The starting design is a 124-residue nanobody that has no reliably modelled position on its target, a FeoA domain protein from Bacillota. All structures here are computed, and every statement about binding is a prediction drawn from a modelled interface, not a measurement.

Target sequence: MPLTMAKAGERNLIKRVTGKDEVRRFLASLGFVEGESVTVVSEIAGNMILNIKDTRVALDKSMANRIMI

Starting nanobody: EVQLVESGGGLVQPGGSLRLSCAASRFDFEFVRMYWVRQAPGKGLEWVSEISSDGDETKYPDSVKGRFTISRDNAKNTLYLQMNSLRPEDTAVYYCAALLIDTSAPGGRPVWYRGQGTLVTVSS

Residues are numbered sequentially along each chain, not by an antibody scheme. Substitutions are always in the nanobody, and each trial is compared with its parent, the best design up to that point.

The first trial makes I101P/G108L in CDR3, and predicted binding is reduced. Proline restricts the backbone and replacing glycine removes flexibility, but neither variant nor parent is placed reliably, so contacts cannot explain the result. The starting design remains the parent.

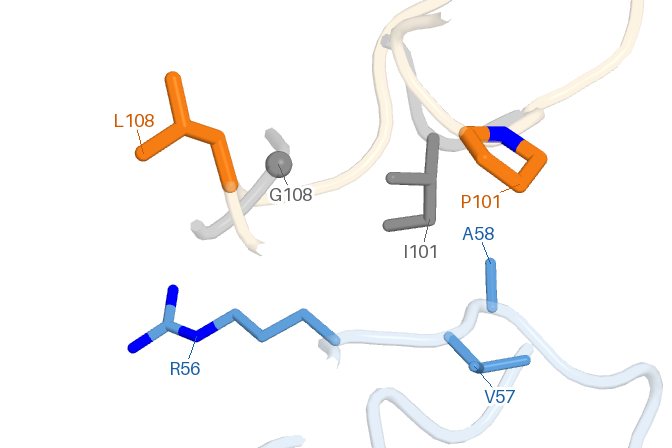
I101P/G108L, with old side chains in gray, new ones in orange, and target residues R56, V57 and A58 in blue. In every panel, a dashed line is a polar contact in that particular model; the text counts only contacts that most of the models share.

With R33Y/L99K, in CDR1 and CDR3, computed binding also goes down. The pair removes a positive charge from one loop and adds one to another. There is still no dependable pose from which to assign a cause, and both substitutions are dropped.

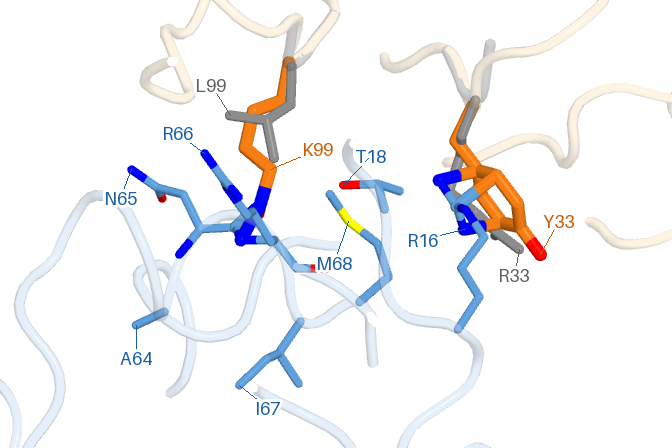
R33Y/L99K near target R16, T18 and A64 to M68, with the old binder laid onto the new pose.

E30R/W112F is expected to enhance affinity. The nanobody now takes a defined position, in which R30 of CDR1 forms a salt bridge with E22 on a target helix and F112 of CDR3 grazes target I44 and A45. Reversing the charge near a glutamate may help, as may the smaller aromatic ring, but this trial cannot separate the two. Both are carried forward.

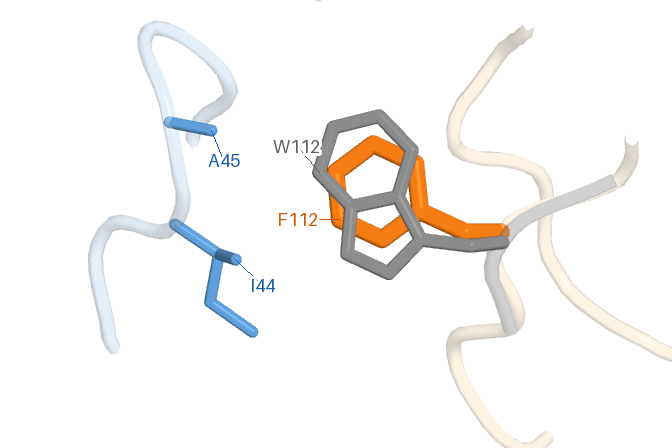
W112F beside target I44 and A45.

Predicted binding is greatly reduced by F31M/Y35N/L99H. In the parent, F31 rests against the target's helical residues V23, F26 and M63, while Y35 hydrogen-bonds to target N47 and the A45 backbone, and L99 lies against target I44 and N47. The discarded variant has no settled pose, plausibly because it disturbs two nonpolar contact sites and shortens a hydrogen-bonding side chain all at once.

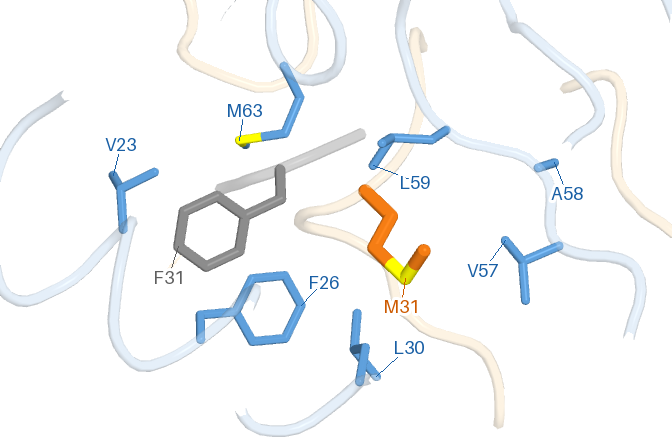
F31M among target residues including V23, F26 and M63.

S52R, in CDR2, sends computed binding sharply down. The parent's serine only brushes target D60 and S62, and with arginine the nanobody can no longer be placed with confidence. A nearby aspartate might seem to invite a positive charge, but the site probably lacks room for so long a side chain. Serine stays.

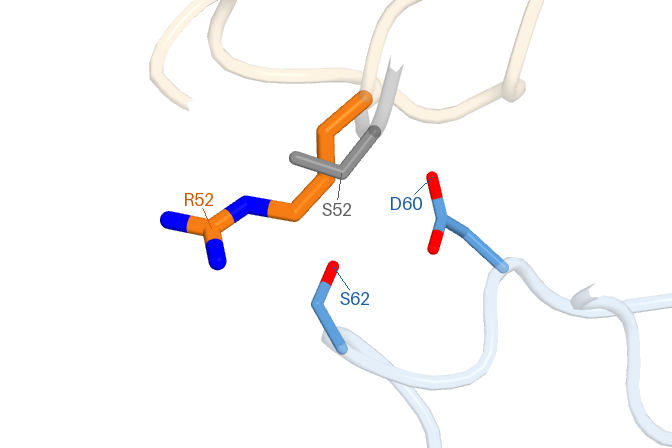
S52R with target D60 and S62.

L99M is expected to reduce affinity. The parent's leucine meets the target strand residues I44 and N47, whereas methionine leaves the pose uncertain. Since both side chains are nonpolar, the compact, branched shape of leucine appears to matter beyond hydrophobicity alone, and it is retained.

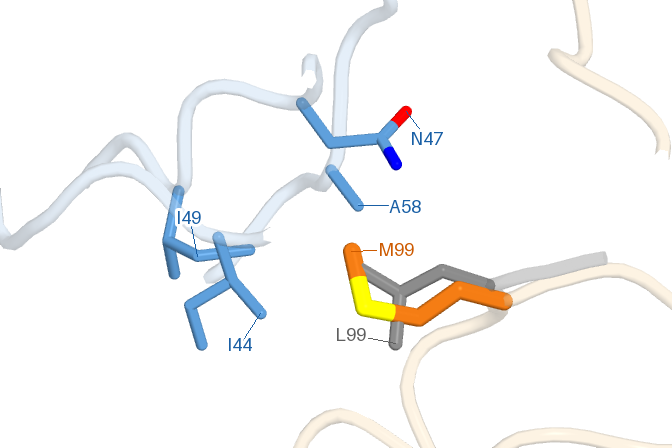
L99M with target I44, N47, I49 and A58.

For G108Y/P110M in CDR3, predicted binding is reduced. Where glycine hardly reached target R56, Y108 hydrogen-bonds to it and also covers target V41, I44 and I49, while M110 keeps proline's contact with target I44. The nanobody shifts, so that its D54 and D56 gain salt bridges to target R66, but F31 loses target V23, and Y35 loses both its packing and its hydrogen bond at target A45. The new contacts apparently fail to repay the disturbance to CDR1, and the parent stands.

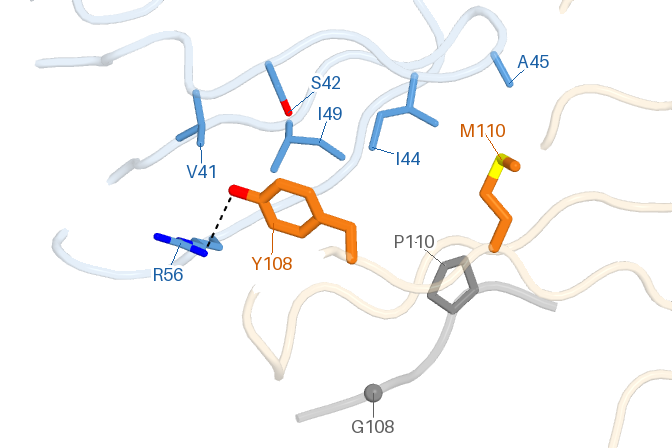
G108Y/P110M near target V41, I44, I49 and R56, with the old binder laid onto the new pose.

Computed binding goes down steeply with Y35H/S53R/G107E, which is set aside. The parent uses Y35 to hydrogen-bond with target A45 and N47, and S53 with target D60 and S62, while G107 just skims target R56. The variant lacks a trustworthy pose. Disruption of those hydrogen bonds is a reasonable explanation, though no single substitution can be blamed.

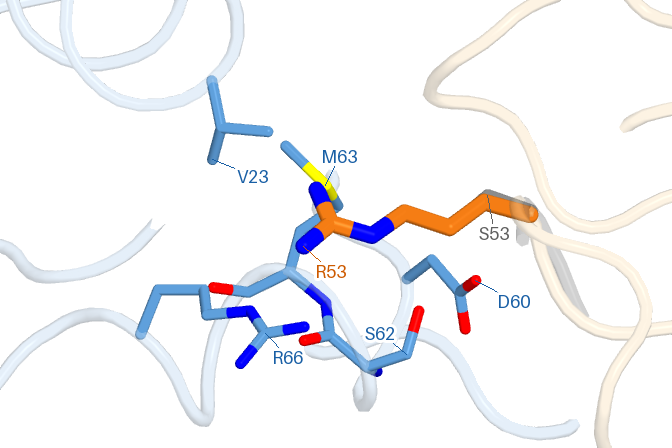
S53R near target V23, D60, S62, M63 and R66, with the variant laid onto the earlier design's pose.

The next trial makes E50M in CDR2, and predicted binding is improved. Glutamate makes only glancing contact with the target loop residues A45 and G46, and methionine only with A45, so the contacts do not explain the gain. A neutral side chain may simply be less costly to shield from water beside an uncharged loop. M50 joins the parent.

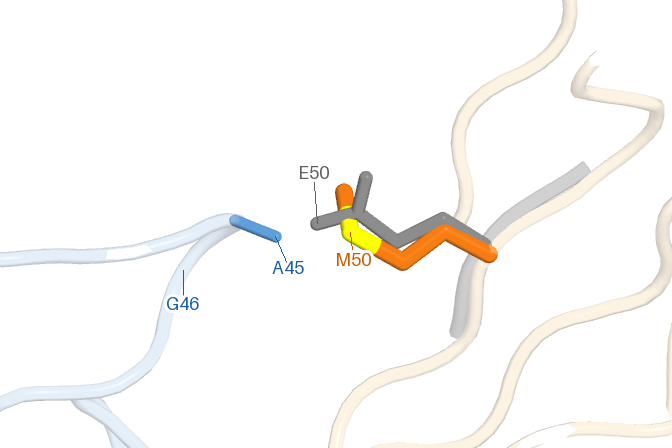
E50M beside target A45 and G46.

L99P/I101L is expected to reduce affinity greatly. Both parent residues lie on the target's strands, L99 on I44 and N47, and I101 on I49 and R56 to A58. The variant has no well-defined placement and is not kept. Proline may distort CDR3 as well as remove leucine's packing, although altered branching at position 101 could contribute.

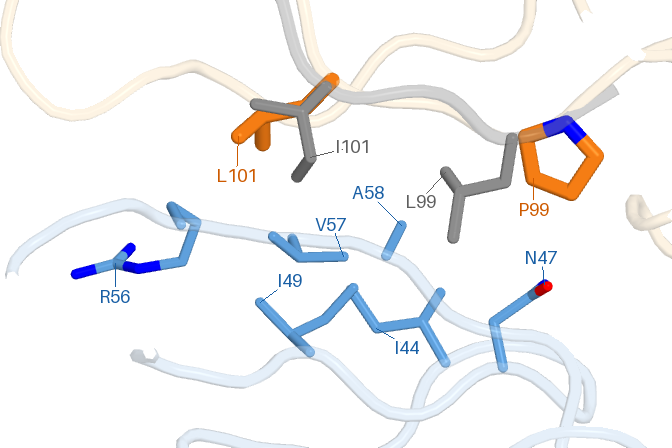
L99P/I101L near target I44, N47, I49 and R56 to A58, with the variant laid onto the earlier design's pose.

With S53F, computed binding goes up by a large margin. Serine's side-chain hydrogen bonds to target D60 and S62 disappear, but the backbone hydrogen bond to D60 survives, and the ring settles against target V23, D60, S62 and M63. Nanobody F31 also gains contact with target E22. Covering the nonpolar valine and methionine appears to be worth more than the polar bonds given up, and F53 is carried forward.

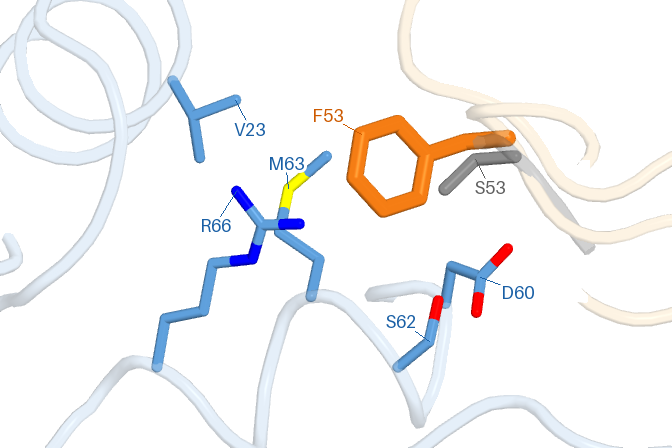
S53F with target V23, D60, S62, M63 and R66.

Under F53S/I101V, predicted binding is greatly reduced. Serine regains its hydrogen bonds but does not reach target V23 or M63, and nanobody F31 loses target E22. V101 touches target R56 to A58 just as isoleucine does. Given the preceding trial, losing the ring probably accounts for much of the decline, while the effect of valine is unresolved. The parent is retained.

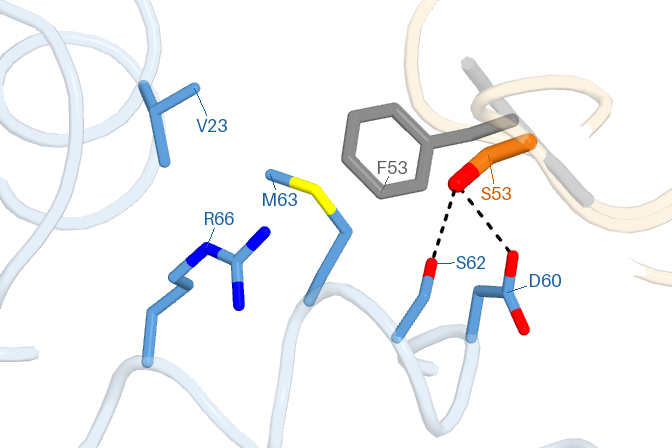
F53S with target V23, D60, S62, M63 and R66.

D28P/V32T/S52N is expected to enhance affinity. P28 lies against target F26, where aspartate had no lasting contact, and N52 turns serine's light touch into a hydrogen bond with target S62. Position 32 makes no steady contact in either form, and nanobody R30 adds packing against target E22. Asparagine seems to fit where arginine did not, but the credit cannot be divided, and all three substitutions enter the parent.

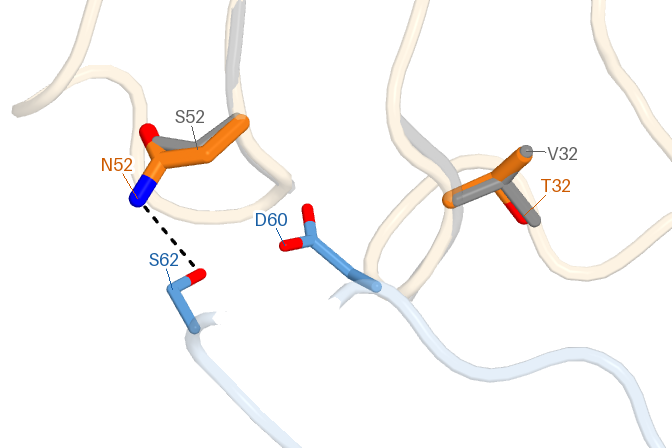
V32T/S52N with target D60 and S62.

R30A leaves predicted binding essentially unchanged. Alanine gives up both the salt bridge and the packing with target E22, which suggests that they add little in this parent, perhaps because pairing the charges only just repays their loss of hydration. The parent keeps R30.

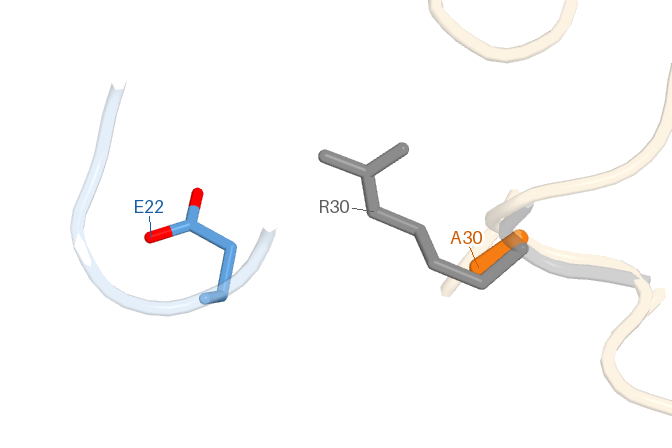
R30A beside target E22.

With I101M, computed binding stays about level. Methionine covers target R56, V57 and A58 as isoleucine does, although the backbone of nanobody G108 loses its hydrogen bond to target R56. This site seems more tolerant of side-chain shape than position 99, but the substitution is not adopted.

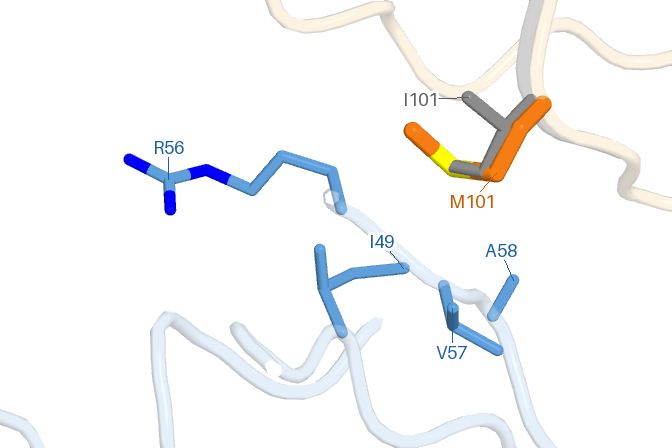
I101M with target I49, R56, V57 and A58.

E57Q, in CDR2, is expected to have little effect on affinity. Glutamate and glutamine both make only marginal contact with target S62, so the charge here appears unimportant. E57 remains.

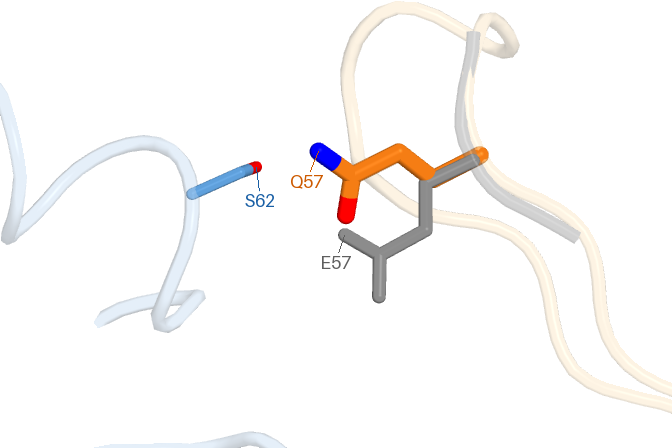
E57Q beside target S62.

The best design overall carries D28P/E30R/V32T/E50M/S52N/S53F/W112F. Its predicted binding is greatly improved over the start, and its interface is modelled with confidence.

Final nanobody: EVQLVESGGGLVQPGGSLRLSCAASRFPFRFTRMYWVRQAPGKGLEWVSMINFDGDETKYPDSVKGRFTISRDNAKNTLYLQMNSLRPEDTAVYYCAALLIDTSAPGGRPVFYRGQGTLVTVSS

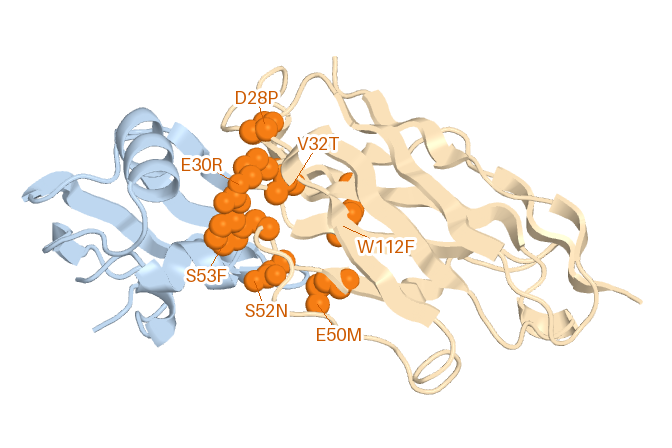
The whole final complex, with the target in pale blue, the binder in pale orange and side chains that differ from the start as orange spheres.

Taken together, the predictions favor a binder that covers two largely nonpolar areas of this target. On the helices, target V23, F26 and M63 are met by the rings of nanobody P28, F31 and F53, with the clearest evidence for an aromatic at position 53. On the strands, target I44, N47, I49 and R56 to A58 are met by leucine at 99, isoleucine or methionine at 101, and proline at 110. Beside target A45, where nanobody F112 also rests, methionine is favored over glutamate at 50.

Polar contacts complete the modelled interface. Nanobody Y35 bonds to target A45 and N47, R33 to target G46 and D60, N52 to target S62, D54 to target R66, and the G108 backbone to target R56, although their individual worth is not isolated. The charges at nanobody positions 30 and 57 appear dispensable. The predictions disfavor arginine at 52 and even a conservative methionine at 99, as well as the tested combinations that replace F31, R33, Y35 or G108. They also caution against added CDR3 bulk that gains contacts at the expense of those made by CDR1.